The target was the transcriptional regulator MntR from Methanomicrobiales: MDPIPQASYNHRLTMKEEDYLEAILNVSLTKGYAKSRDVAVELDVGPSSVGEMFAKLDKKGLVVYRKYEGVTLTESGRIIAEQVKFRHDVLVEFLEMVGVPGDIANKDACFMEHELSTVTIQKIREFVAAKKQK

The starting nanobody, numbered sequentially along its chain, was: QVQLVESGGGLVQAGGSLRLSCAASGFDIRFFATRWYRQAPGKEREWVAAIMAFSDRTYYADSVKGRFTISRDNAKNTVYLQMNSLKPEDTAVYYCNVLRLSDDGEILEYWGQGTQVTVSA

The two are predicted to dock like this:
Amino acid sequence: MDPIPQASYNHRLTMKEEDYLEAILNVSLTKGYAKSRDVAVELDVGPSSVGEMFAKLDKKGLVVYRKYEGVTLTESGRIIAEQVKFRHDVLVEFLEMVGVPGDIANKDACFMEHELSTVTIQKIREFVAAKKQK
Amino acid sequence: QVQLVESGGGLVQAGGSLRLSCAASGFDIRFFATRWYRQAPGKEREWVAAIMAFSDRTYYADSVKGRFTISRDNAKNTVYLQMNSLKPEDTAVYYCNVLRLSDDGEILEYWGQGTQVTVSA
Repeated sequence: MDPIPQASYNHRLTMKEEDYLEAILNVSLTKGYAKSRDVAVELDVGPSSVGEMFAKLDKKGLVVYRKYEGVTLTESGRIIAEQVKFRHDVLVEFLEMVGVPGDIANKDACFMEHELSTVTIQKIREFVAAKKQK
Repeated sequence: QVQLVESGGGLVQAGGSLRLSCAASGFDIRFFATRWYRQAPGKEREWVAAIMAFSDRTYYADSVKGRFTISRDNAKNTVYLQMNSLKPEDTAVYYCNVLRLSDDGEILEYWGQGTQVTVSA
């Protein structure tokens, strides 16, 4: 048997799990961890839903969940969360460039980030970067 | 079709430098976070460094911070690990790894075959 590590996993994320990872990343920016309450506020969801999701993400190896303390992202969880956040931030910036107000832009970007392909997000990012040059 | 191939390993004296390459084929390395891991004989594999997709933000394990630099050349579809001020403790097989969340929510992960780095006293 080859000693070479091989790609092997069967984890799939729902849109809701992606939203949670992004929220955990955003809440974690200053302290490196996220309390359940702060995530609940960020996502406008009930506290019991947050606990259930934290446990699911822990099982997938994307966070470390410590009941009564909150979560931290694992290295893999941070990578995935940053990809989700990147898609969100690019879409918000694009929407703001076309005149969409910030709160509406955030809501609409959240909806769009689950529907657009990575290639499309990349092309939007390039467009945004080109427009920001003088 | 999908491959990661590490190269640039070898034997070097302590204090020396090596540059490892991780060349990707069958996919665009821009869309993946790329990580370096290493495994010494009889030890568990440990994370060394990462470069994120898109943002190009880099992260390092404390044991290599300030000595190792990860970088990406998108035109060559290749990630590099510049290793300076090498110590005998850096002796290991070095593996590159890529990780991405696909458009349909699947986590994609691929590993390279590894390249040996040996640092003599």

Every structure and binding outcome described here was predicted by computation, not measured.

## Round 1

Mutating the nanobody's CDR3 with L101->A and I107->W was predicted to diminish binding sharply. L101 had rested against MntR's L13, E18 and I80, with a backbone hydrogen bond to Q83, whereas alanine only grazed target T118. W107 reached the vacated patch, but the binding pose shifted. A large ring arriving from elsewhere in the loop was apparently a poor substitute for the leucine, and the starting design remained the parent.

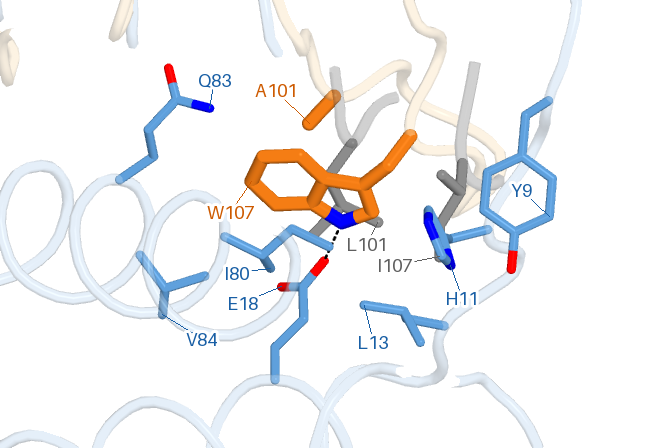
I107->W and L101->A (old side chains gray, new orange), with target residues including L13, E18, I80 and Q83 in blue. Only one of the repeated predictions is pictured each time, with dashes for its possible hydrogen bonds; the text follows the consensus of the predictions, so the two can differ.

## Round 2

With R35->L and L108->K, predicted affinity decreased. In CDR1, R35 had formed a salt bridge with target E75 and a hydrogen bond with S76 while leaning on I79. Leucine kept only the I79 contact. Binder position 108 merely brushed target Y9 either way, so the lost polar bonds were the likelier cause.

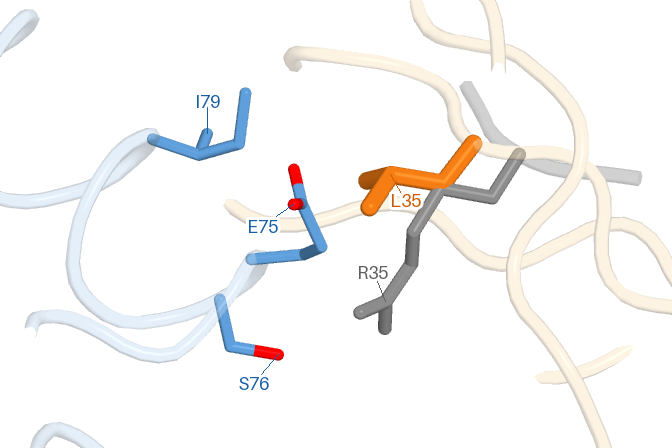
R35->L beside target E75, S76 and I79.

## Round 3

The CDR3 pair L99->I and Y110->T made the modelled interface deteriorate badly. Isoleucine, which branches nearer the backbone, kept target S76 and gained a backbone hydrogen bond to Q83, but lost the hydrophobic I79 and I80. Threonine gave up the tyrosine's packing against target A7. Binder R57 also lost its salt bridge to target E82, suggesting a wider disturbance.

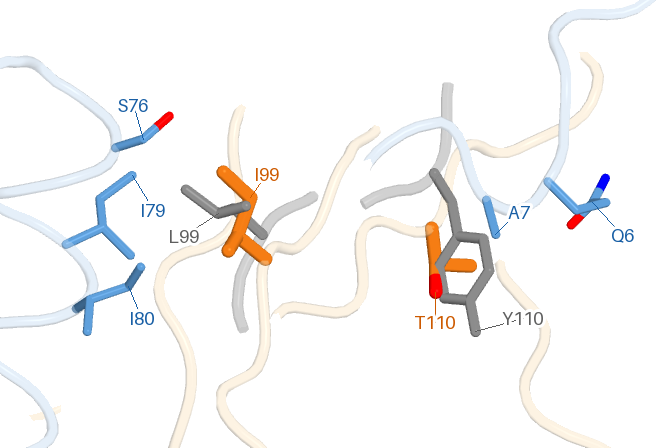
L99->I and Y110->T with target Q6, A7, S76, I79 and I80.

## Round 4

R35->I together with I107->L was expected to hurt. Like leucine earlier, I35 touched target I79 but could not bond to E75 or S76. L107 settled against target H11, L13 and I80, losing Y9, L62 and the backbone hydrogen bond to H11. Either mutation could have contributed.

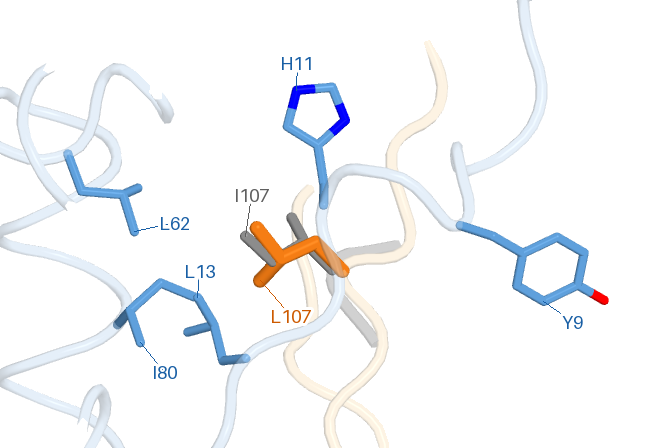
I107->L among target Y9, H11, L13, L62 and I80.

## Round 5

Predicted affinity fell when D103->E was combined with G105->F in CDR3. The aspartate had made a salt bridge to target R87 and hydrogen bonds to T118. Glutamate stayed on T118 but lost the bridge, perhaps because its extra length misplaced the charge. F105 kept the backbone bond to target L13 and added packing against E18, yet the pair was dropped.

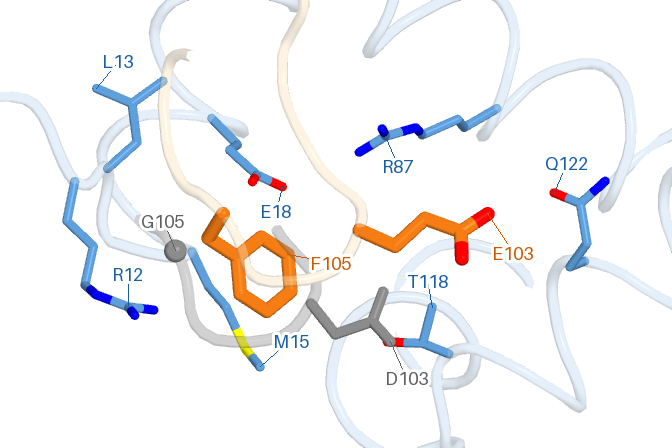
D103->E and G105->F near target L13, E18, R87 and T118.

## Round 6

G105->S together with I107->L was expected to enhance affinity. Serine preserved the backbone bond to target L13 and added a hydrogen bond to E18, a natural partner for a small hydroxyl. L107 lay against target H11 and I80, this time retaining the backbone bond to H11. Neither mutation was tested alone, and both entered the new parent.

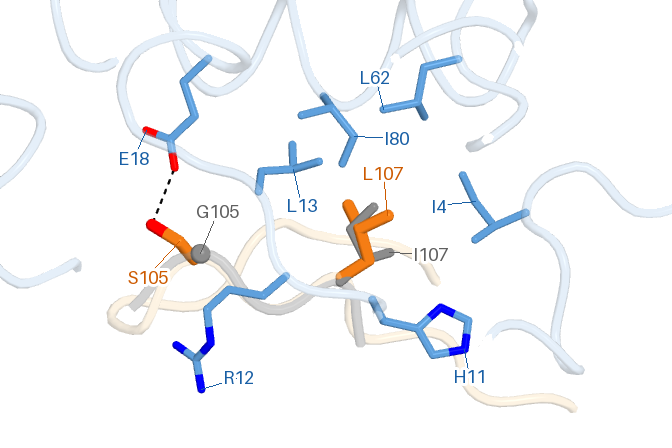
I107->L and G105->S with target H11, L13, E18 and I80.

## Round 7

Introducing S105->Y and E109->Y in CDR3 caused a large decrease in predicted affinity. The complex could not be modelled reliably, leaving no new contacts to interpret. In the parent, S105 bonded to target L13 and E18, while E109 hardly reached target Q6. Crowding at position 105 was one possible explanation.

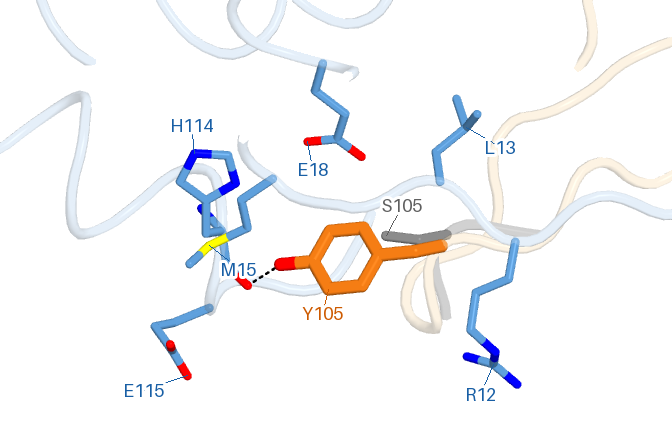
S105->Y near target R12, L13, M15 and E18.

## Round 8

L101->I and D103->T were expected to reduce affinity greatly, and again no trustworthy pose emerged. The parent's L101 had sat against target L13, E18 and I80, and its D103 had engaged target S117 and T118. Beta-branched replacements may have fitted poorly at either site.

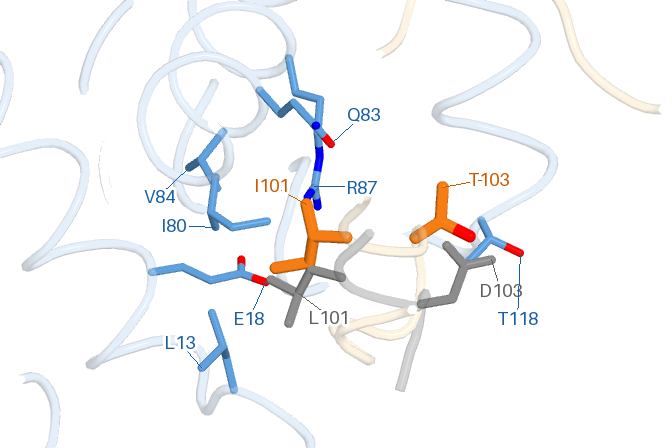
L101->I and D103->T with target L13, E18, I80 and T118.

## Round 9

After M52->N in CDR2 and D104->G in CDR3, the modelled interface deteriorated. Methionine had lain against target I79 and E82, and asparagine formed hydrogen bonds to E82, Q83 and the I79 backbone. G104 kept the backbone bond to target R12. These contacts did not readily explain the decline, though burying an amide or loosening a loop with glycine can carry a cost.

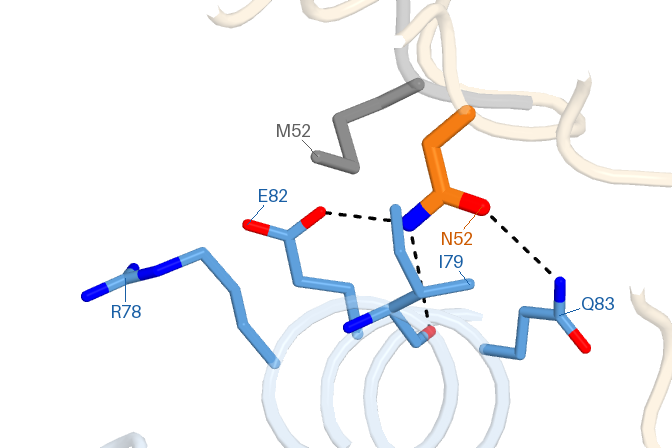
M52->N facing target R78, I79, E82 and Q83.

## Round 10

After L99->F and E109->D, the modelled interface improved. Phenylalanine touched the same target residues as leucine (S76, I79 and I80), possibly covering this largely hydrophobic helix face more fully. D109 nestled against target Y9, where glutamate had only skimmed Q6. Either could have supplied the gain, and both were carried forward.

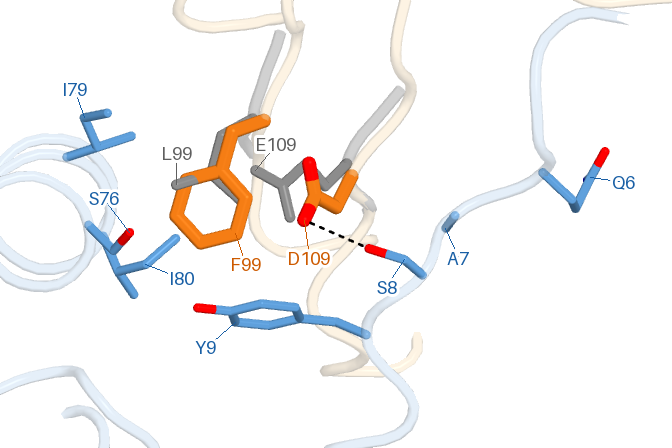
L99->F and E109->D with target Q6, Y9, S76, I79 and I80.

## Round 11

R35->I, now paired with Y59->I in CDR2, was predicted to diminish binding. Position 35 again kept target I79 but lost its hydrogen bond to S76. Y59 had lain along target R78 and E82 and hydrogen-bonded to the latter, while isoleucine scarcely reached the helix. Both replacements were probably too short and nonpolar for this charged surface.

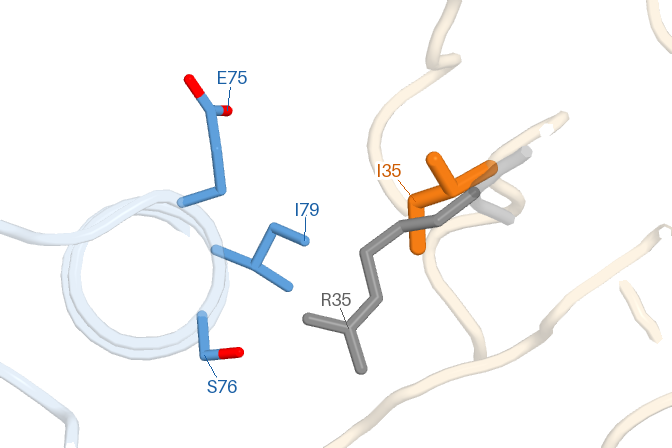
R35->I beside target E75, S76 and I79.

## Round 12

The combination of S55->A in CDR2 and L101->Q was expected to hurt severely, and it gave no dependable pose. S55 had made only glancing contact with target E82, so suspicion fell on position 101. There, a polar amide would presumably suit target L13 and I80 less well than leucine had.

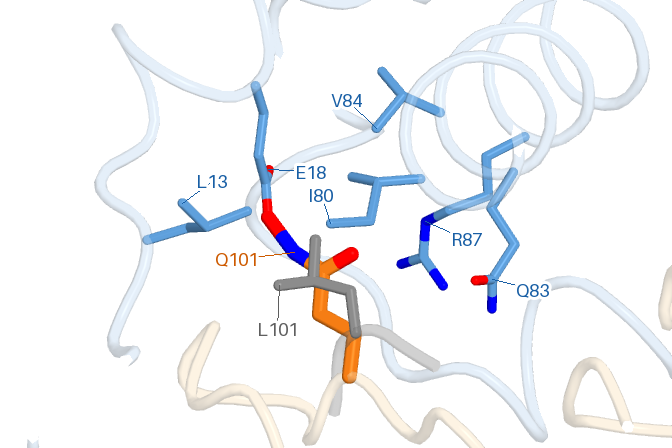
L101->Q among target L13, E18, I80 and Q83.

## Round 13

On its own, F31->Y in CDR1 decreased predicted affinity. Phenylalanine had touched target T118 and Q122. Tyrosine kept Q122 and gained a hydrogen bond to target E126, but left T118. The new bond apparently did not repay the lost packing.

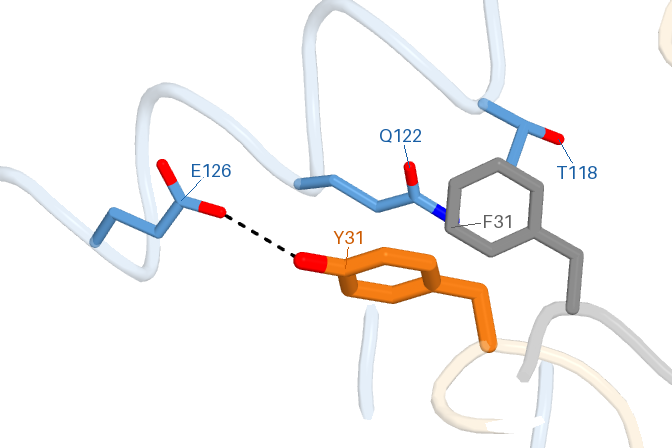
F31->Y with target T118, Q122 and E126.

## Round 14

The single CDR3 mutation R100->V was expected to reduce affinity. Arginine had hydrogen-bonded to target T118, whereas valine only brushed I80 and Q83. Binder F31 also lost contact with T118, and binder Y37 lost a hydrogen bond to target E75. The long polar side chain may therefore have helped seat the whole nanobody.

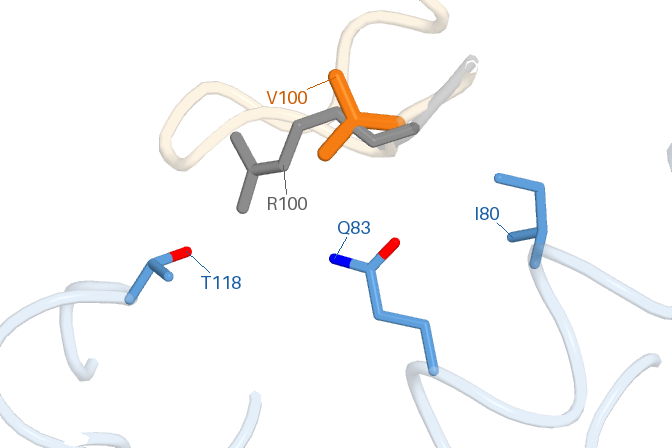
R100->V with target I80, Q83 and T118.

## Round 15

Y59->S plus D104->S lowered predicted affinity. S59 made no lasting target contact, forfeiting the tyrosine's hold on MntR's R78 and E82. S104 preserved the backbone bond to target R12, so the missing tyrosine was the likelier cause, in line with round 11.

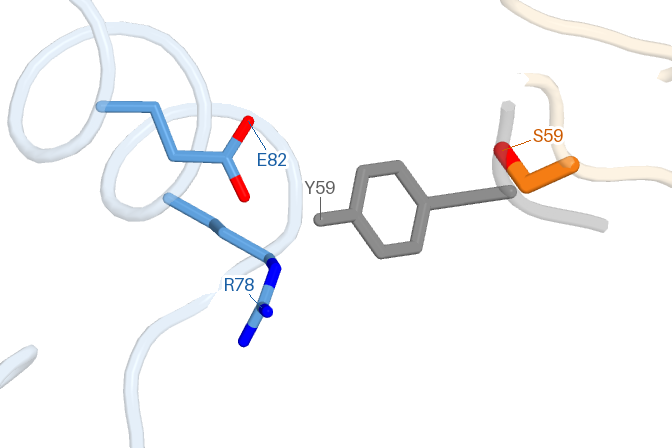
Y59->S opposite target R78 and E82.

## Round 16

The single CDR3 mutation E106->Y was predicted to boost binding and was kept. Tyrosine gave up a salt bridge to target R12, but still lay against that residue and also reached Y9. Elsewhere, binder V2 and F27 gained contact with target I4, and binder F32 with target P3. Broader packing along MntR's N-terminal segment seemed to outweigh the charge pair.

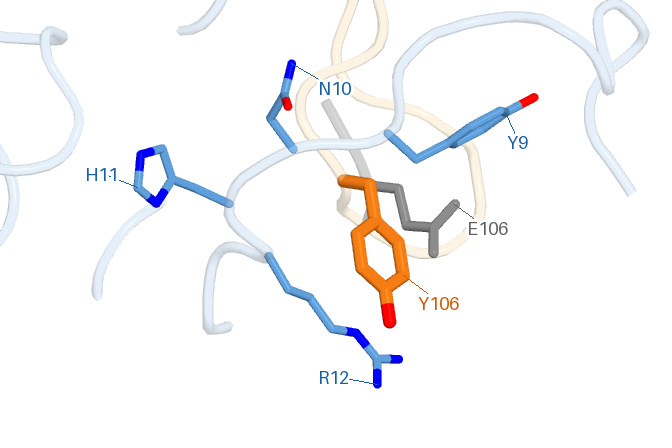
E106->Y alongside target Y9, N10, H11 and R12.

## The resulting design

The best design carried L99->F, G105->S, E106->Y, I107->L and E109->D. Its interface was modelled with confidence, and its predicted affinity was far above that of the start.

Its sequence was: QVQLVESGGGLVQAGGSLRLSCAASGFDIRFFATRWYRQAPGKEREWVAAIMAFSDRTYYADSVKGRFTISRDNAKNTVYLQMNSLKPEDTAVYYCNVFRLSDDSYLLDYWGQGTQVTVSA

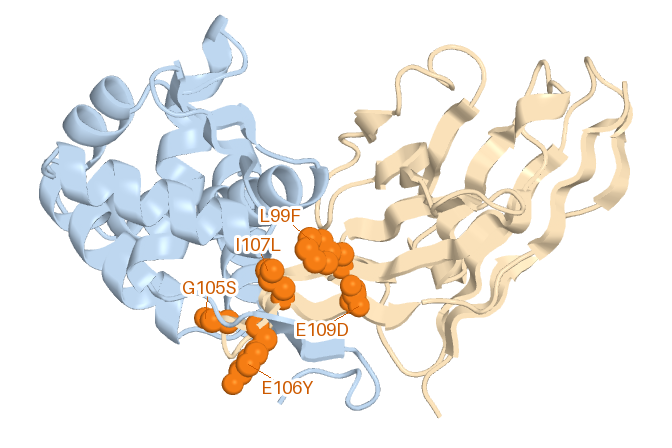
The final complex, with the target pale blue, the binder pale orange and side chains that differ from the start as orange spheres.

The predictions favored a hydrophobic center, with binder F99 over target I79 and I80, and binder L101 and L107 against target L13 and I80. CDR3 also ran along MntR's N-terminal strand through backbone hydrogen bonds from positions 105, 107 and 109. The preferred side chains there were a small hydroxyl at 105 for target E18, an aromatic ring at 106 for target Y9 and R12, and possibly aspartate at 109.

Around that center, the models favored polar groups with suitable reach: binder R35 for target E75 and S76, binder Y59 for target E82, and binder R100 and D103 for target T118. Nonpolar F31 and M52 were best left in place on the binder.

The main thing to avoid was replacing binder L101, since every design that did so fared far worse, although each carried a second mutation. Designs with shorter side chains at 35, 59 or 100, isoleucine at 99 or an aromatic ring at 105 were also disfavored. Extra hydrogen bonds, as seen at 31 and 52, did not guarantee higher predicted affinity.